A binder at this site on a lipocalin family protein from Bacteroides faces a mixed chemical surface: strands that carry aromatic and aliphatic side chains among charged ones, and beside them a largely acidic loop. Covering such a surface displaces water from polar and nonpolar groups alike. The binder here is a nanobody (VHH). All structures and binding outcomes are predictions, with no experimental measurement behind them.

Target sequence: MRTIISIILFCLCCSINAQTNTTSSNLLVGTWTFTDNESEKADDCFTKYRFVFQQDNKCSYWHDIGRISTGKSNYHRLIFEGLYDYQNIKKEIIIYINGDKDDILKIIIIKLSNDILIISDEAGNQMNLHKEQ

Starting nanobody: EVQLVESGGGVVQPGGSLRLSCAASGFDIYPYYMSWVRQAPGKGPEWVSSISSSGKTKLYADSVKGRFTISRDNSKNTLYLQMNSLRPEDTALYYCARDSRFLGRRFLEISSQGTLVTVSS

The two are predicted to dock like this:
Amino acid sequence: MRTIISIILFCLCCSINAQTNTTSSNLLVGTWTFTDNESEKADDCFTKYRFVFQQDNKCSYWHDIGRISTGKSNYHRLIFEGLYDYQNIKKEIIIYINGDKDDILKIIIIKLSNDILIISDEAGNQMNLHKEQ
Amino acid sequence: EVQLVESGGGVVQPGGSLRLSCAASGFDIYPYYMSWVRQAPGKGPEWVSSISSSGKTKLYADSVKGRFTISRDNSKNTLYLQMNSLRPEDTALYYCARDSRFLGRRFLEISSQGTLVTVSS
Repeated sequence: MRTIISIILFCLCCSINAQTNTTSSNLLVGTWTFTDNESEKADDCFTKYRFVFQQDNKCSYWHDIGRISTGKSNYHRLIFEGLYDYQNIKKEIIIYINGDKDDILKIIIIKLSNDILIISDEAGNQMNLHKEQ
Repeated sequence: EVQLVESGGGVVQPGGSLRLSCAASGFDIYPYYMSWVRQAPGKGPEWVSSISSSGKTKLYADSVKGRFTISRDNSKNTLYLQMNSLRPEDTALYYCARDSRFLGRRFLEISSQGTLVTVSS
């Protein structure tokens, strides 16, 4: 895969063909965040949700916890990590927790753009994330 | 070292009451959702109840709703479960856990031995 991808990228020079395919070489790759101040405001807490998708099909999801009064995150908790498969035709992300093919998260993509990622599960629980610059 | 230590379990007759405590050390519970989970003999873990960091949101499994009350005292770094109208089906080893969610899926961190509740006539 990397040899083929490297050849294609070298031949295309700077004009990456932003194909939305199963190689996940475009919009999804990066760090996506949302900060929730409202749920825990009474305890002077915030949680920044951080979802990281890497080009090598690795992903991780974190809770960065901090104090509202200082605005600083003092605790970075890994919630899960795994391998993902971006199924563009189905608008789905399949995550294998710890790379275990028997431990699967199925994520429905409601919206994916340069700066917005909206995802849900099959029960309709939804998360609105922004790309971290 | 992060530790959760449960207490308050015991043997009680059907219809009785127990109050479980979970004392945390090595971390402050106040920024976390906290949960009670139970495991009956020969069965897998079953989520019982969760409480938000502020205590404003409390969630219960249908099997315990109306009988169990979760609470927390952040100043004492302690989580509680008041169990009333106990039934033989409530017999289990009870654990507390830090609770994290991704969408509808729970990721529970259990680092304790639990406290045994036995409900028998």

Numbering runs sequentially along each chain and follows no antibody scheme. Every edit is in the binder, and each mutant is made from and compared with the reference, the best design up to that point.

Introduced into the binder, p.Ser100Tyr gives a predicted affinity that is greatly improved. Ser100 hydrogen-bonds to target Arg77 and rests against Ile79, whereas the tyrosine lies across target His63, Arg77 and Ile79. Broader coverage of the strands probably outweighs the lost hydrogen bond. Binder Ser53 and Ser54 also gain hydrogen bonds to the backbone of the acidic loop, while binder Arg98 stops packing against target Arg77. This mutant becomes the reference.

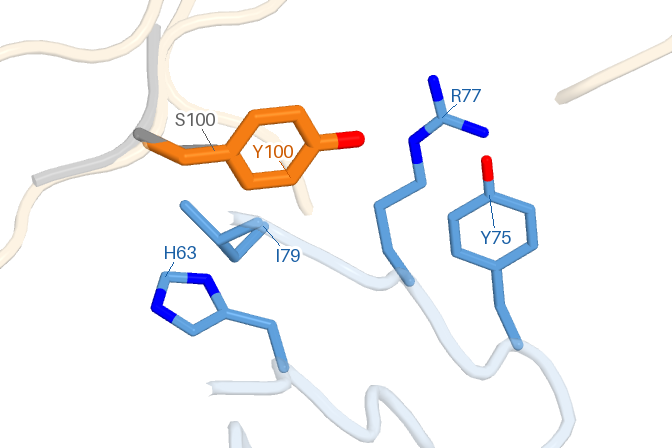
The p.Ser100Tyr edit, with the old side chain in gray, the new one in orange, and target His63, Tyr75, Arg77 and Ile79 in blue. Only one of the repeated predictions is pictured each time, with dashes for its possible hydrogen bonds; some don't hold up in repeat predictions, and the text doesn't count them.

The sequence containing p.Phe107Trp is predicted to bind the target far more loosely. Binder Phe107 sits on a hydrophobic patch formed by target Ile79, Phe80 and Ile97. The mutant cannot be placed reliably on the target, perhaps because the larger indole does not fit there.

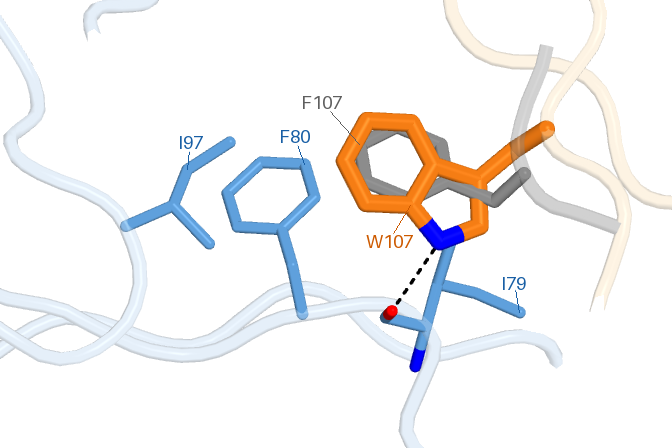
The p.Phe107Trp edit beside target Ile79, Phe80 and Ile97.

It would seem that p.Tyr30Trp with p.Ser54Asn leaves predicted affinity higher. In the reference, Tyr30 touches only target Arg67; tryptophan also reaches Ala42, Asp44 and Cys45. Asn54 exchanges the serine's hydrogen bonds with target Glu40 for bonds to the backbone of Ser39 and Lys41, and lies against Glu40 and Lys41. Both edits extend contact with the acidic loop, so neither can be credited alone. Both are carried forward.

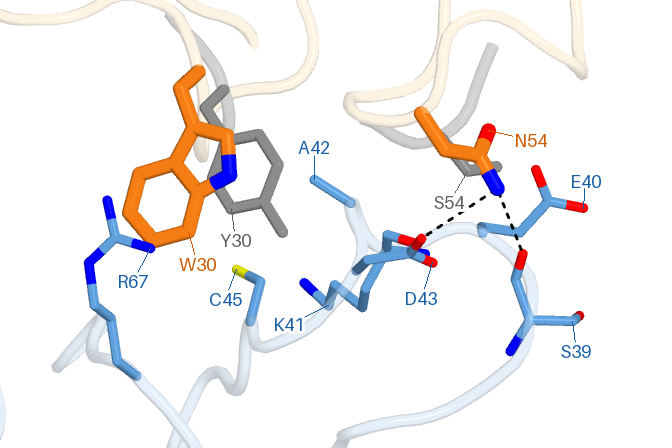
The p.Tyr30Trp and p.Ser54Asn edits with target Ser39 to Asp43, Cys45 and Arg67.

Once in the binder, p.Asn54Asp gives a modelled affinity that is severely compromised. Aspartate touches only target Ala42, and the bonds to Ser39 and Lys41 disappear. Binder Ser53 also loses its hydrogen bonds to the loop, and Trp30 its contact with Ala42. The likely cause is that a hydrogen-bond donor has been replaced by a negative charge next to an already acidic segment.

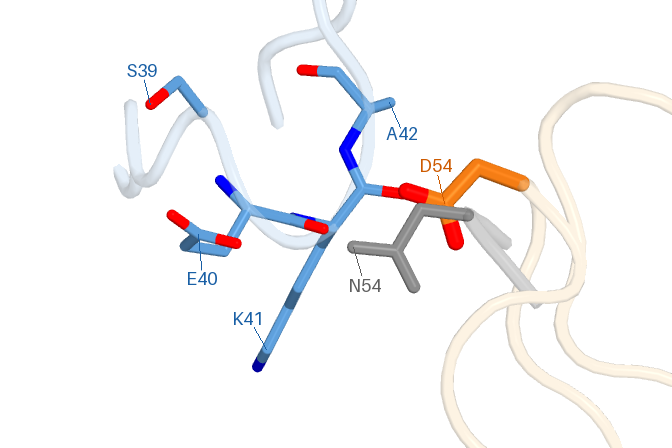
The p.Asn54Asp edit beside target Ser39, Glu40, Lys41 and Ala42.

The sequence containing p.Ser53His and p.Arg98Tyr is expected to bind much more loosely. In the reference, Ser53 hydrogen-bonds to the backbone of target Glu40 and Ala42, and Arg98 lies near the like charge of target Arg77. The mutant has no dependable bound model. Losing the serine's bonds may outweigh any relief of repulsion, but the two effects cannot be separated.

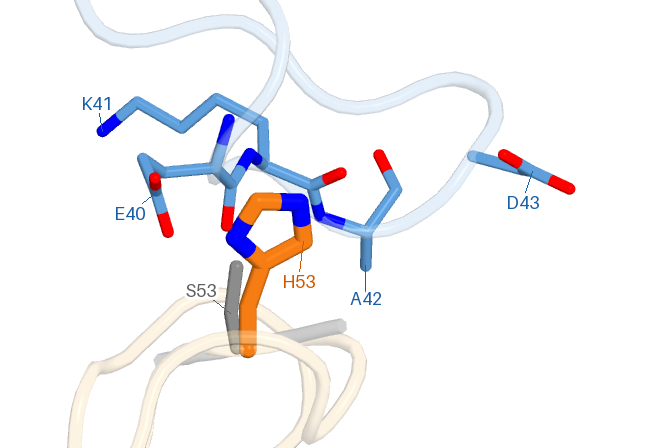
The p.Ser53His edit, superposed on the reference pose, with target Glu40, Lys41, Ala42 and Asp43.

It would seem that p.Leu103Gly leaves computed affinity far lower. Binder Leu103 covers target Ser120, Asp121, Asn125 and Gln126, whereas glycine only grazes Asp121. These polar strand residues evidently offer a useful packing surface, and glycine may also make the binder loop too flexible.

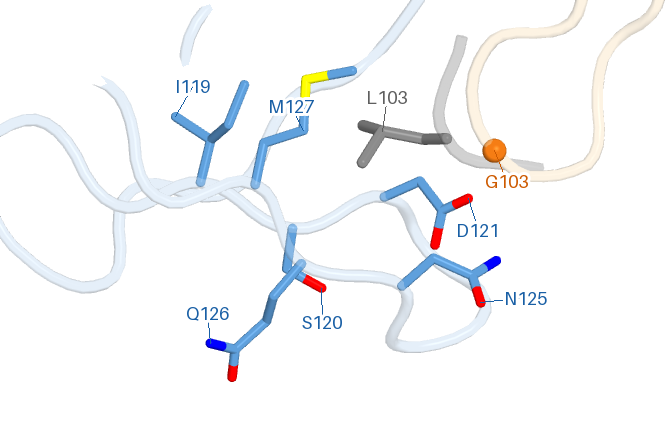
The p.Leu103Gly edit with target Ser120, Asp121, Asn125 and Gln126.

Introduced into the binder, p.Phe107Ser sharply reduces predicted affinity. No trustworthy pose emerges, and a small hydroxyl side chain presumably cannot stand in for the phenyl ring on target Ile79, Phe80 and Ile97.

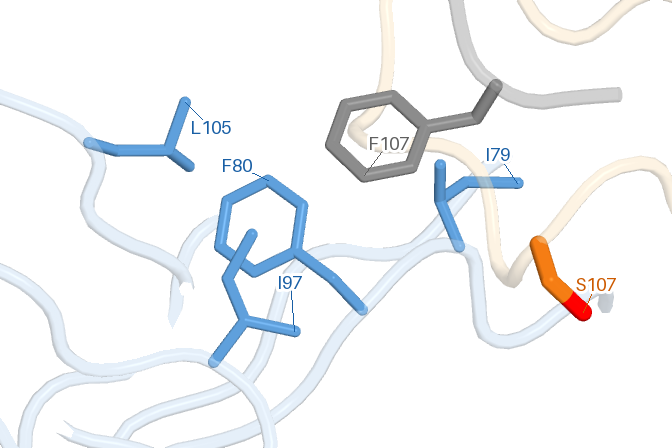
The p.Phe107Ser edit, superposed on the reference pose, with target Ile79, Phe80, Ile97 and Leu105.

The sequence containing p.Glu109Lys is modelled as binding far more loosely. Glu109 forms a salt bridge with target Arg77, while lysine finds no lasting partner. The reversal probably both removes an attraction and adds positive charge where binder Arg98 already faces that arginine.

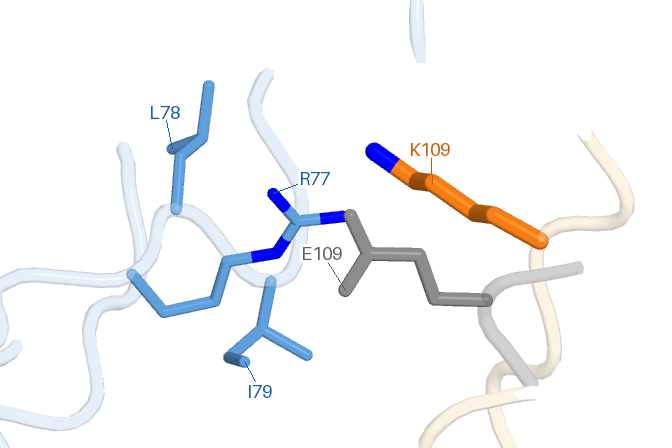
The p.Glu109Lys edit near target Arg77, Leu78 and Ile79.

It would seem that p.Tyr33Asn leaves predicted affinity higher. Tyr33 leans on target Glu40, but asparagine makes no consistent contact, and binder Tyr100 loses a hydrogen bond that it makes to target Arg77 in the reference. The contacts do not explain the gain. This mutant becomes the reference.

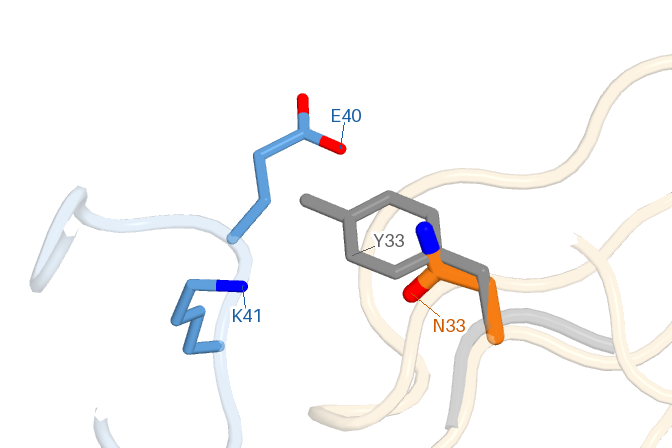
The p.Tyr33Asn edit near target Glu40 and Lys41.

Placed in the binder, p.Phe102Gly gives a computed affinity that is badly compromised. Phe102 nestles among target Phe51, Tyr61, Phe80, Leu105, Ile107, Ile119 and Met127, of which glycine merely brushes Tyr61. The binder shifts, its Thr57 losing a hydrogen bond to target Glu40 and its Leu103 leaving target Ser120 and Asn125. This suggests that the ring anchors the pose in a hydrophobic pocket.

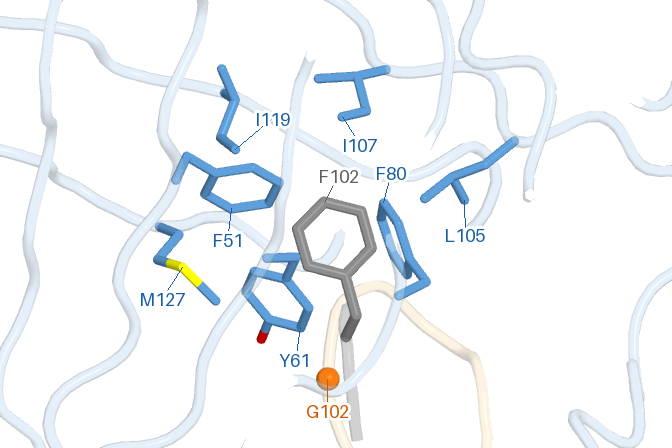
The p.Phe102Gly edit among target Phe51, Tyr61, Phe80, Leu105, Ile107, Ile119 and Met127.

The sequence containing p.Leu103Asp is predicted to bind much more loosely. Of the leucine's partners, aspartate retains only target Asp121, whose like charge probably repels it. The pose moves, and binder Asn54 loses the main-chain hydrogen bond to target Glu40 seen in the current reference.

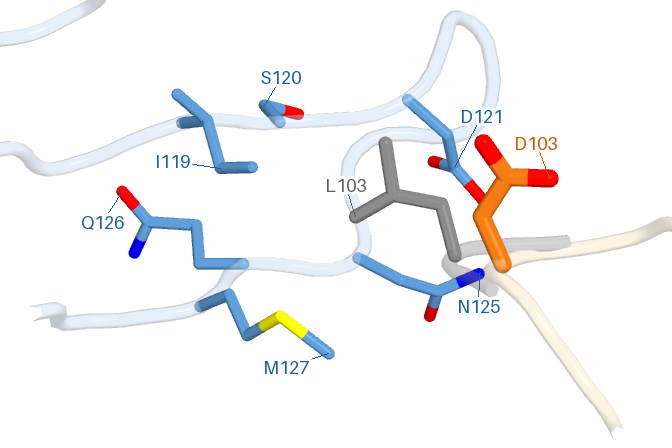
The p.Leu103Asp edit with target Ser120, Asp121, Asn125 and Gln126.

It would seem that p.Thr57Tyr leaves modelled affinity about where it was. Both side chains lie against target Glu40, but only threonine hydrogen-bonds to it. That bond may contribute little, or the ring may compensate for it. The reference keeps Thr57.

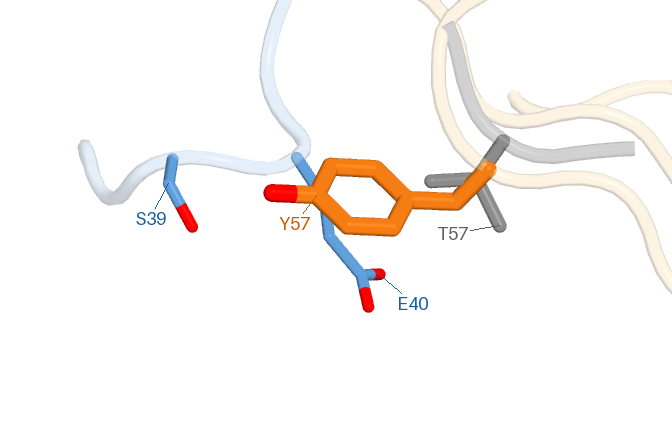
The p.Thr57Tyr edit beside target Ser39 and Glu40.

Introduced together, p.Leu103Gly and p.Phe107Asp give a predicted affinity that is severely compromised. The bound arrangement is uncertain. The edits remove the leucine that covers the strands around target Asp121 and put a charge in place of the ring on target Ile79, Phe80 and Ile97. The glycine edit is very costly alone, so the aspartate's share is unknown.

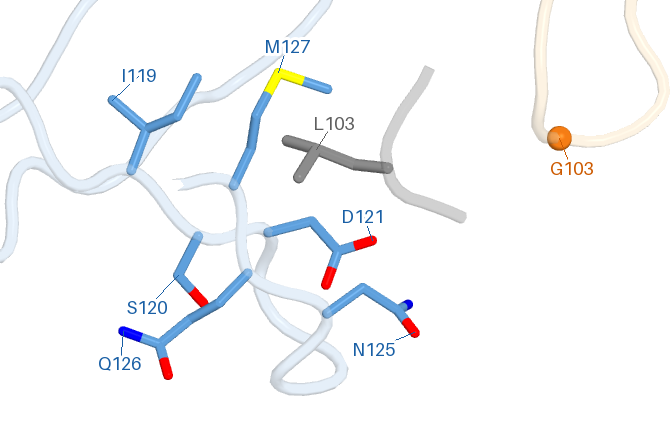
The p.Leu103Gly edit of the double mutant, superposed on the reference pose, with target Ser120, Asp121, Asn125 and Gln126.

The sequence containing p.Phe102Ile is expected to bind more loosely. Isoleucine still meets target Phe51, Tyr61, Phe80 and Leu105 but misses Ile107, Ile119 and Met127, although binder Leu103 picks up Met127. The penalty is milder than with glycine, consistent with a partly filled pocket.

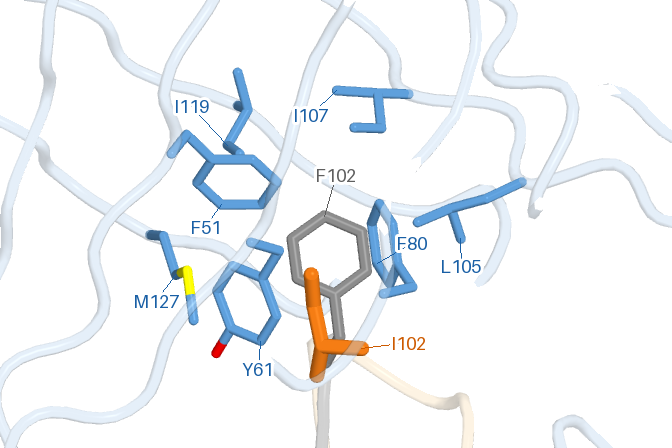
The p.Phe102Ile edit among target Phe51, Tyr61, Phe80, Leu105, Ile107, Ile119 and Met127.

It would seem that p.Tyr100Gln leaves computed affinity much lower. Glutamine keeps contact with target His63 and Ile79 and adds a hydrogen bond to His63, but no longer touches Arg77. The main-chain bond between binder Asn54 and target Glu40 is also lost. As with serine here, a hydrogen bond appears to be a poor substitute for a broad aromatic face.

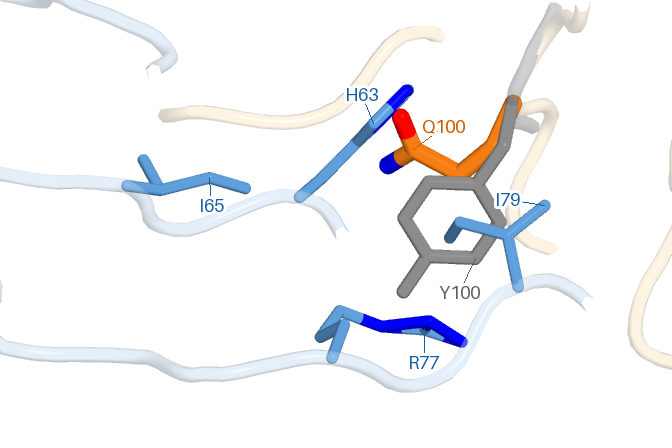
The p.Tyr100Gln edit with target His63, Ile65, Arg77 and Ile79.

Introduced into the binder, p.Ser53Tyr greatly weakens predicted affinity. Tyrosine hydrogen-bonds to target Asp43 and touches Cys45, but gives up the serine's bonds to the backbone of Glu40 and Ala42. Binder Trp30 loses target Ala42, and binder Asn54 loses Glu40, as though the bulky ring pushes the loop away.

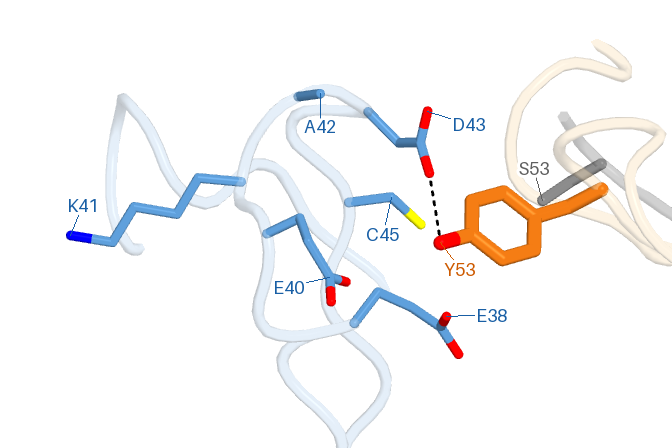
The p.Ser53Tyr edit with target Glu40, Ala42, Asp43 and Cys45.

The sequence containing p.Phe107Tyr is predicted to bind more loosely. The ring stays on target Ile79 and Phe80 but loses Ile97, possibly because the added hydroxyl is poorly accommodated on this nonpolar patch. A new backbone hydrogen bond from binder Arg101 to target His63 and contact between binder Leu103 and target Met127 do not make up the difference.

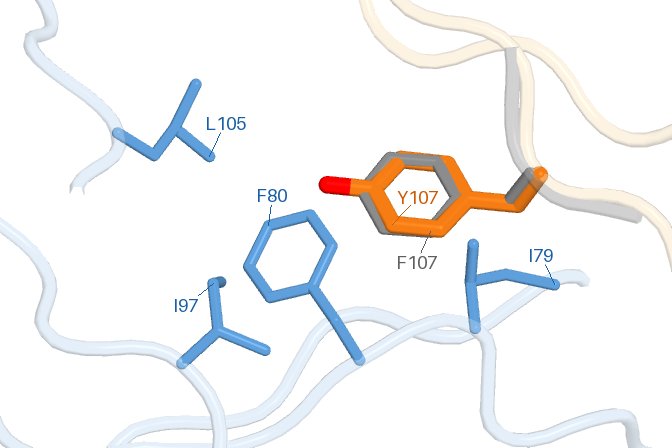
The p.Phe107Tyr edit beside target Ile79, Phe80, Ile97 and Leu105.

The best design overall carries p.Tyr30Trp, p.Tyr33Asn, p.Ser54Asn and p.Ser100Tyr. Its interface is modelled with confidence, and it ranks far above the start in predicted binding.

Final nanobody: EVQLVESGGGVVQPGGSLRLSCAASGFDIWPYNMSWVRQAPGKGPEWVSSISSNGKTKLYADSVKGRFTISRDNSKNTLYLQMNSLRPEDTALYYCARDYRFLGRRFLEISSQGTLVTVSS

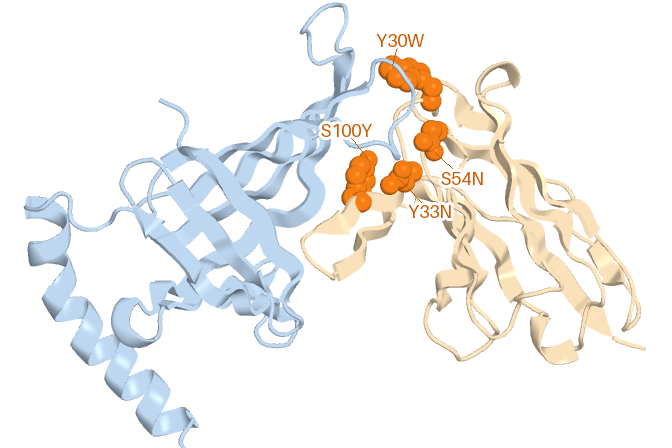
The whole final complex, with the target in pale blue, the binder in pale orange and the side chains that differ from the start as orange spheres.

On the target's strands, the predictions favor well-fitted hydrophobic side chains from the binder. Phe102 fills the pocket around target Phe51 and Tyr61, Leu103 covers the surface around target Asp121, and Tyr100 spans target His63, Arg77 and Ile79. At binder position 107, phenylalanine is preferred to larger, smaller or more polar residues, and position 109 favors an acid that pairs with target Arg77.

At the acidic loop, they favor compact, neutral hydrogen-bond donors that reach the target backbone, as binder Ser53 and Asn54 do, with Trp30 alongside, although Trp30 and Asn54 are shown to improve on the starting residues only as a pair. Binder position 33 needs no direct contact, and position 57 accepts threonine or tyrosine. The predictions argue against trimming binder positions 102 or 103, adding bulk at 53, and placing like charges together, whether an acid at 54 or 103 or a base at 109.